A tryptophan on a β-strand was the landmark of this site, its broad indole ring offering a binder a surface to lean on. Around it lay an isoleucine, a leucine and two histidines, with polar loops at the edges. The target was a PqqD family peptide modification chaperone from Actinomycetes, and the binder was a helical miniprotein of 64 residues. Every structure and outcome you will meet here was computed, and none was measured at the bench.

The target: MRLRDGVHAILTDTAGALLDERSGRWTHLSGTAAVALRLLLSTEERRQAIEEFAGRFAVPREQAEQDLLAVERGLTDRGLLAAPRRRGRRWWR

The starting binder: SKFEKILKIIEKKAKGVDEEELDEFFEIFKEAAEEEAKDEDELEEMYESIDEVFEKMYEEAENQ

That tryptophan was the target's Trp26. In the starting model, the binder's Ile10, Ala14, Phe25 and Phe29 gathered around it. Ile6 and Ile9, on the binder's first helix, rested against the target's His8, while Ile28, on the second, covered the target's Ile10 and the stretch from Ala15 to Ala17. Two polar anchors flanked this core: the backbone of binder Lys15 hydrogen-bonded to that of target Gly24, and binder Glu31 and Glu35 met the target's loop around Thr12.

With K5R, the binder was predicted to engage the target about as before. Position 5, on the first helix, made no steady contact as lysine or as arginine, and the swap kept the positive charge. Binder Val17 and Glu24 settled against the target's Trp26 and His28, to no clear benefit. The starting design remained the running best.

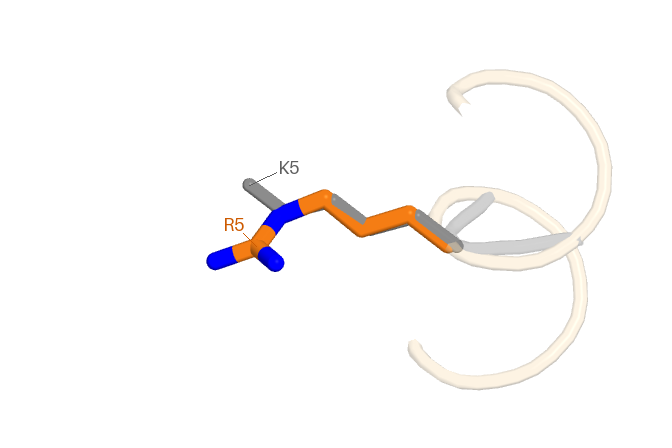
K5R, with no target residue near enough to draw; in the close-ups, old side chains are gray, new ones orange and target residues blue. These views use one predicted model apiece and draw its polar contacts as dashes; the text follows the consensus of the predictions, so the two can differ.

With V17I+E31M+A32I+E35P, the model suggested far less avid binding, and it could not place the binder with confidence. Binder Val17 and Ala32 had only grazed the target. Glu31, however, had hydrogen-bonded to the target's Thr12 and Thr14, and Glu35 had formed a salt bridge with its Arg38. Methionine is a poor substitute for a carboxylate and proline disrupts helices, so either could have done harm, but the four changes cannot be separated.

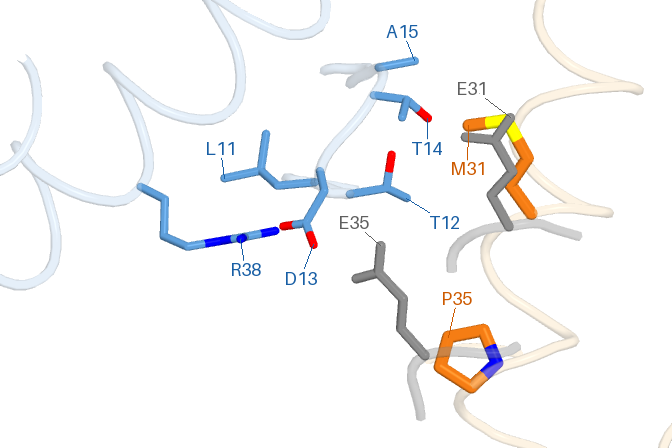
E31M and E35P beside the target's Leu11 to Ala15 and Arg38.

The prediction for A32T placed it below the running best. Alanine, on the second helix, had just brushed the target's Ile10 and Thr12, whereas threonine pressed against Ile10. In exchange, binder Ile28 lost the target's Ala17, and Glu35 lost both Thr12 and its hydrogen bond to the Asp13 backbone. I would infer that the larger, branched side chain nudged the helix out of its seat.

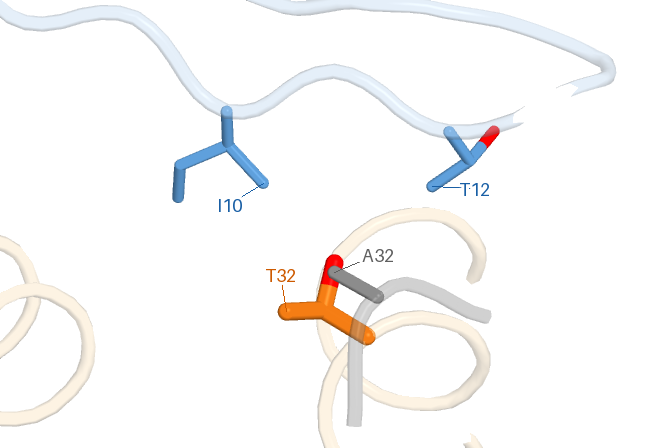
A32T with the target's Ile10 and Thr12.

The binder with F29M was expected to roughly match the running best. Phenylalanine had bridged the target's Ile10 and Trp26, and methionine reached only Ile10. Apparently a flexible hydrophobic side chain was enough at this spot on the second helix. With nothing gained, Phe29 stayed.

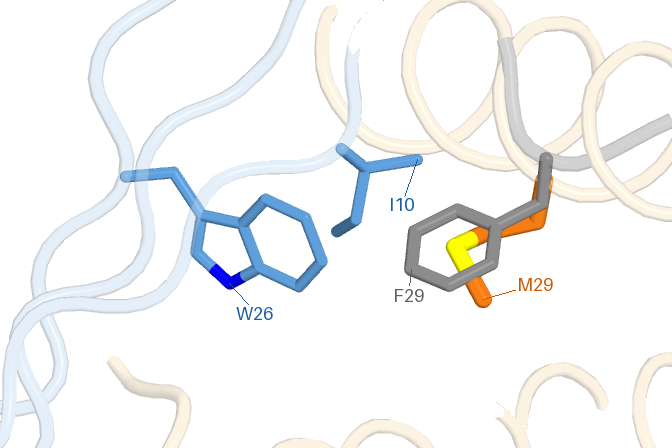
F29M with the target's Ile10 and Trp26.

Now take K2L+K15E+I28R+E35Q. The predicted hold on the target was much looser, with no reliable binding arrangement. Binder Lys2 had hardly reached the target, and Lys15 had bonded through its backbone, which glutamate could also supply. Glutamine at 35 gave up the charge that paired with target Arg38. My main suspect is Arg28, which put a long, charged side chain where isoleucine had fitted a nonpolar patch, though it was not tested alone.

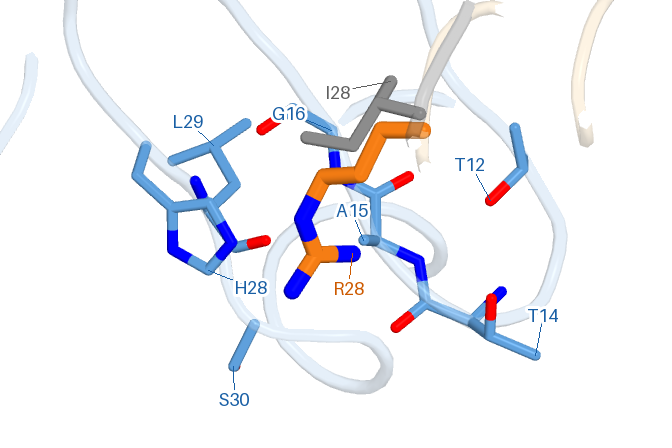
I28R, laid onto the earlier design's pose, near the target's Thr12, Thr14 to Gly16 and His28 to Ser30.

Modelled engagement by the D39S variant persisted essentially unchanged. Position 39 sat in a binder loop, where neither aspartate nor serine kept up contact with the target. Elsewhere, binder Val17 picked up the target's Trp26 and Ile28 let go of its Ala17. The change was not kept.

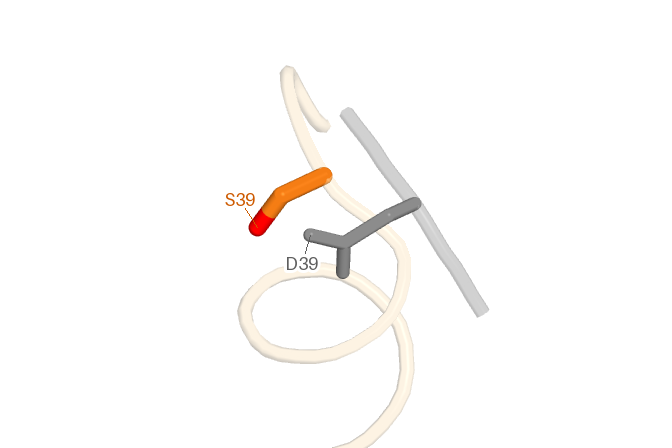
D39S, with no target residue near enough to draw.

With E24Q+I28S, the binder was predicted to bind far less avidly, and no trustworthy complex emerged. Binder Glu24 had only skimmed the target's His28, and glutamine is a mild replacement. Serine at 28 removed most of the hydrocarbon that had covered the target's Ile10, Ala15, Gly16 and Ala17. As with arginine, the loss of a well-fitting nonpolar side chain seems the likelier cause.

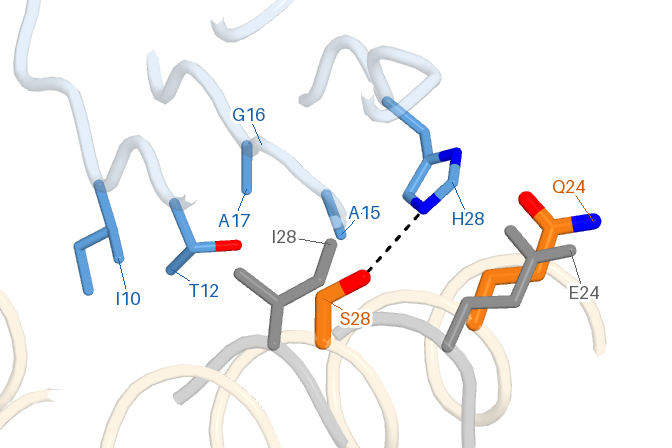
I28S and E24Q with the target's Ile10, Thr12, Ala15 to Ala17 and His28.

The computed ranking put V17F+F25I about level with the running best. In the binder's loop, Phe17 lay against the target's Arg25 and Trp26, where valine had scarcely reached the tryptophan. On the second helix, Ile25 kept Trp26 but gave up phenylalanine's contacts with the target's Ala17 and His28. A gain at one position may have offset a loss at the other, and the starting design still stood.

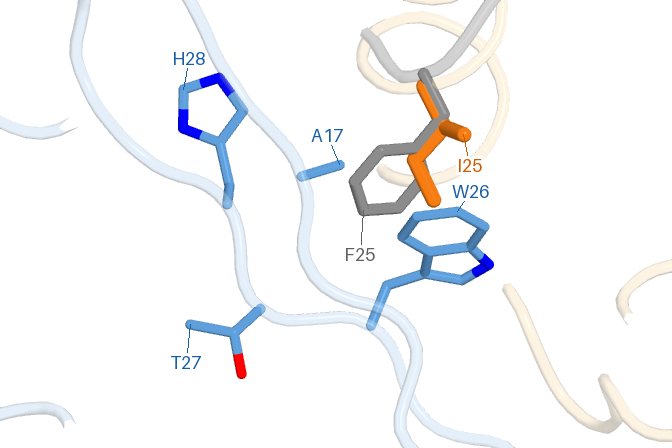
F25I with the target's Ala17 and Trp26 to His28.

The binder with F25Y was predicted to outbind the running best. Tyrosine kept the ring against the target's Ala17, Trp26 and His28, added Thr27, and hydrogen-bonded to the His28 backbone. Binder Ile10, Lys15 and Met57 also gained contacts, with the target's Leu19, Gly24 and Trp26 respectively. Notice how little was added: one hydroxyl. It probably suited this spot because a strand's backbone offered it a partner while the ring stayed on nonpolar surface. This variant became the running best.

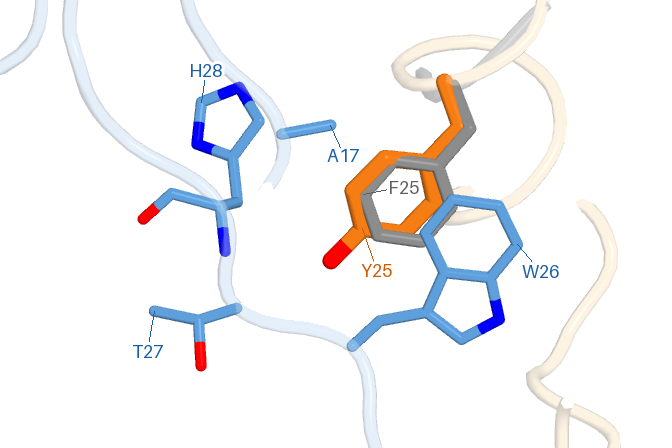
F25Y with the target's Ala17 and Trp26 to His28.

Consider A14I, for which the computed hold was looser. Alanine, just past the first helix, had rested on the target's Trp26, and isoleucine reached Leu19 and Gly24 as well. But its neighbour, binder Lys15, no longer nestled against Gly24. The extra bulk may have crowded a close approach between the two chains, a reminder that touching more residues need not mean fitting better.

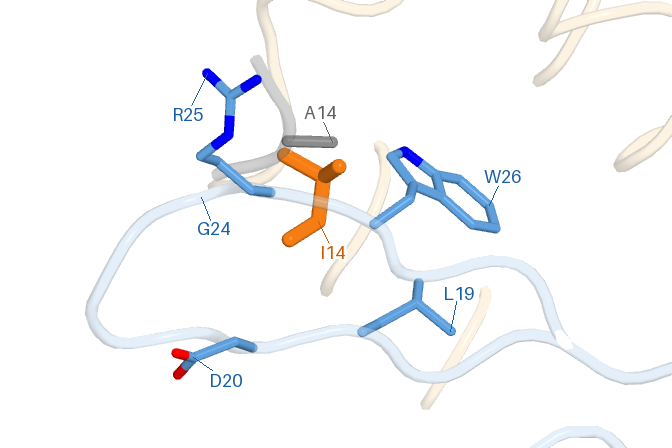
A14I with the target's Leu19, Asp20 and Gly24 to Trp26.

Predicted engagement by the I10N+E31Q variant waned sharply, leaving no dependable placement. The binder's Ile10 had sat on the target's Leu19 and Trp26, a greasy setting where asparagine's amide would struggle to find partners. Glutamine at 31 could still hydrogen-bond, but would accept bonds from the target's Thr12 and Thr14 less strongly than glutamate. Either change, or both, could have been responsible.

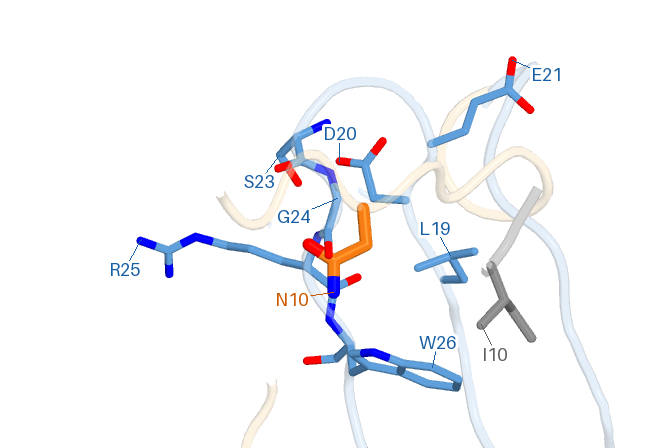
I10N, laid onto the earlier design's pose, near the target's Leu19 to Glu21 and Ser23 to Trp26.

With Y25L+I28W+F29W+E35K, expected binding was far less avid, and the model could not settle on a complex. All four changes fell on the second helix. Leucine removed the tyrosine's ring and hydrogen bond, and two tryptophans had to fit where smaller residues already met the target's Ile10. Lysine at 35 might have relieved repulsion from the target's Asp13, but any such benefit was hidden.

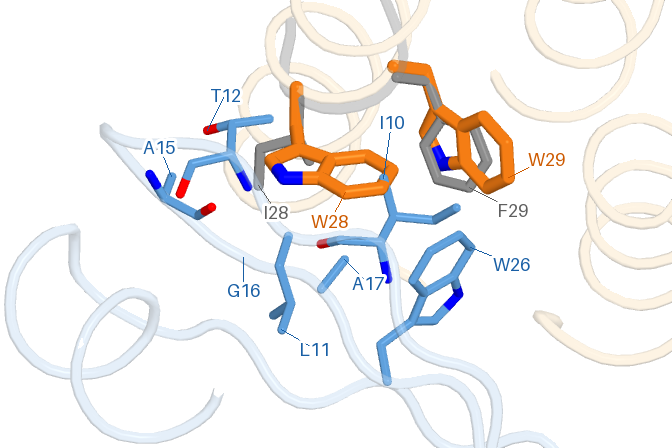
I28W and F29W, laid onto the earlier design's pose, near the target's Ile10 to Thr12, Ala15 to Ala17 and Trp26.

The model placed I10L+Y25F+E34A+E62D below the running best. Binder positions 34 and 62 had no lasting target contact before or after. Leu10 kept the target's Trp26 but lost Leu19, and Phe25 lost the target's Thr27 and His28, hydrogen bond included. The backbone bond from binder Lys15 to target Gly24 also vanished. This agreed with the earlier benefit of tyrosine, although leucine's different branching may have contributed.

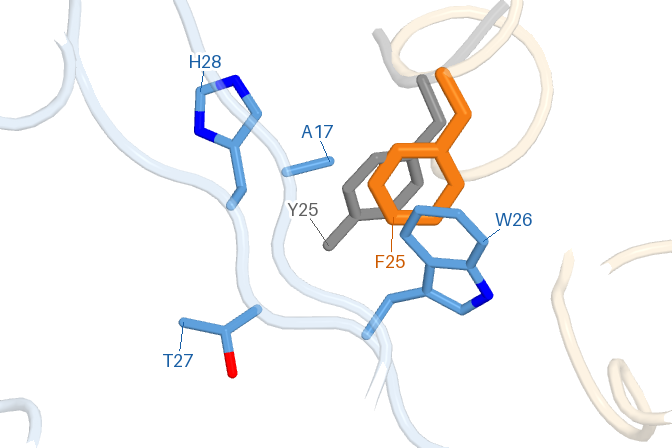
Y25F with the target's Ala17 and Trp26 to His28.

The binder with K13F+E24R was predicted to underperform the running best. Lys13, at the end of the first helix, had lain along the target's Glu21. Phenylalanine kept that contact and added Gly24, but offered no positive charge, while position 24 met the target's His28 as either residue. Binder Lys15 lost Gly24 entirely, and Met57 came off the target's Trp26. Perhaps the ring intruded on the backbone pairing, though Arg24 cannot be cleared.

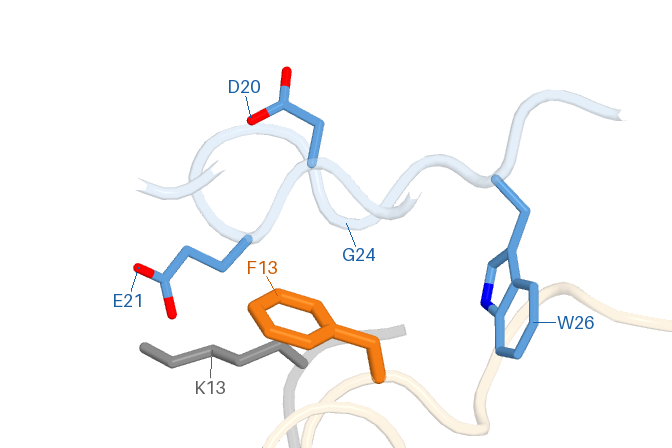
K13F with the target's Asp20, Glu21, Gly24 and Trp26.

Then came I9F+F29Y, and the modelled hold was much looser, with no credible docking. Binder Ile9 had fitted against the target's His8 and Leu19, where a rigid ring may have been too large. Tyrosine at 29 brought a hydroxyl toward the target's Ile10 and Trp26, possibly without the kind of partner it found at 25. Both readings remain conjecture.

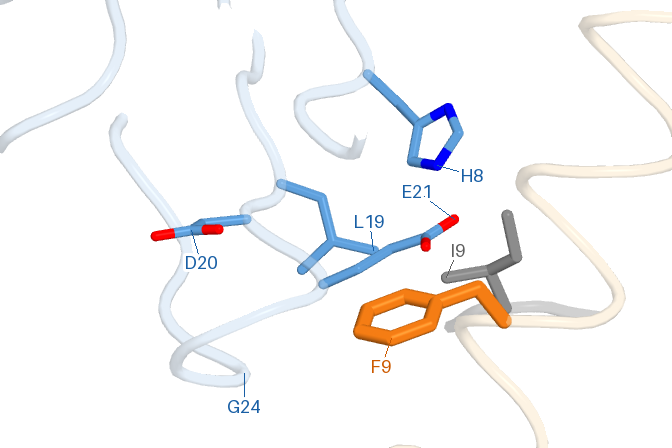
I9F with the target's His8, Leu19 to Glu21 and Gly24.

Predicted engagement by the K5R+E11K variant intensified, making it the running best. Neither position on the first helix touched the target steadily, before or after. Elsewhere, binder Phe3 gained the target's Ile10, and the target's Leu19 exchanged binder Ile9 for Ala14. K5R alone had been neutral in the starting design, which hints at the charge reversal at 11 or at the pairing, but the contacts do not really explain the gain.

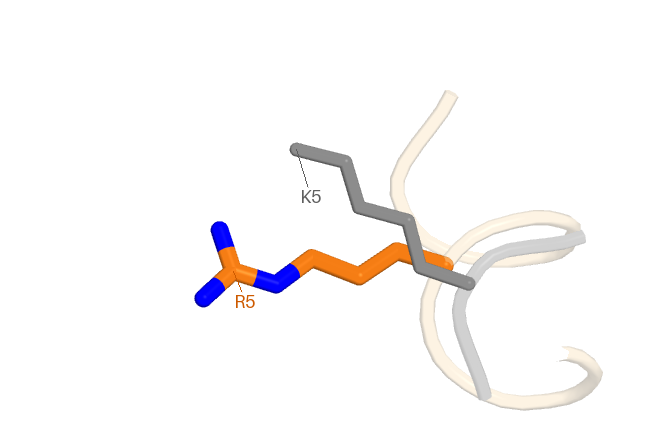
K5R, with no target residue close enough to show.

With I10V+K13R+M57L+E60R, the binder was expected to bind more avidly, and all four changes were kept. Val10, smaller than isoleucine but branched in the same way, retained the target's Leu19 and Trp26. Arg13 stayed along the target's Glu21 and added hydrogen bonds to the backbone of Glu21 and Arg22, while binder Lys15 gained target Ser23. On the third helix, Leu57 drew back from Trp26 and position 60 remained out of contact. Arginine's several hydrogen-bond donors make an appealing explanation, but no variant isolated it.

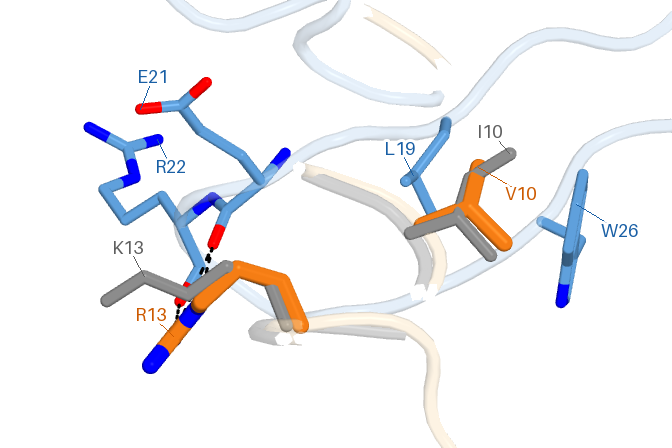
K13R and I10V with the target's Leu19, Glu21, Arg22 and Trp26.

That variant was the best overall. It carried K5R+I10V+E11K+K13R+F25Y+M57L+E60R, had a confidently modelled interface, and was predicted to bind far better than the starting design.

The final binder: SKFERILKIVKKRAKGVDEEELDEYFEIFKEAAEEEAKDEDELEEMYESIDEVFEKLYERAENQ

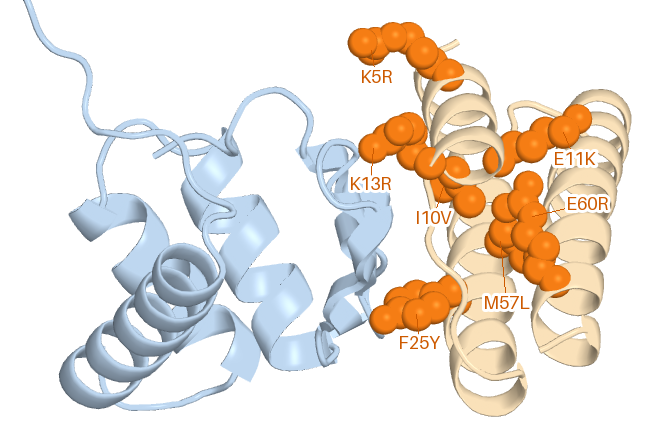
The whole final complex, with the target in pale blue, the binder in pale orange and the side chains that differ from the start as orange spheres.

So what did this target want? The predictions favored a snug hydrophobic core over the target's Ile10, Leu19 and Trp26. On the binder, that meant isoleucine at 6, 9 and 28, valine or isoleucine at 10, and phenylalanine or methionine at 29. The clearest single preference was tyrosine at 25, with its ring on the target's Trp26 and a hydrogen bond to the His28 backbone.

At the rim, the favored designs reached for the target's backbone, with arginine at binder position 13 meeting Glu21 and Arg22, and the main chain at 15 pairing with Gly24. They also kept glutamate at 31 for the target's Thr12 and Thr14. Binder Glu35 stayed too, although its salt bridge was absent from the final model.

As for what to avoid, the predictions argued most directly against enlarging the binder's alanines at 14 and 32. Less certainly, because these changes came in company, they argued against polar residues at 10 or 28, proline in the second helix, and bigger aromatic side chains at 9, 13, 28 or 29.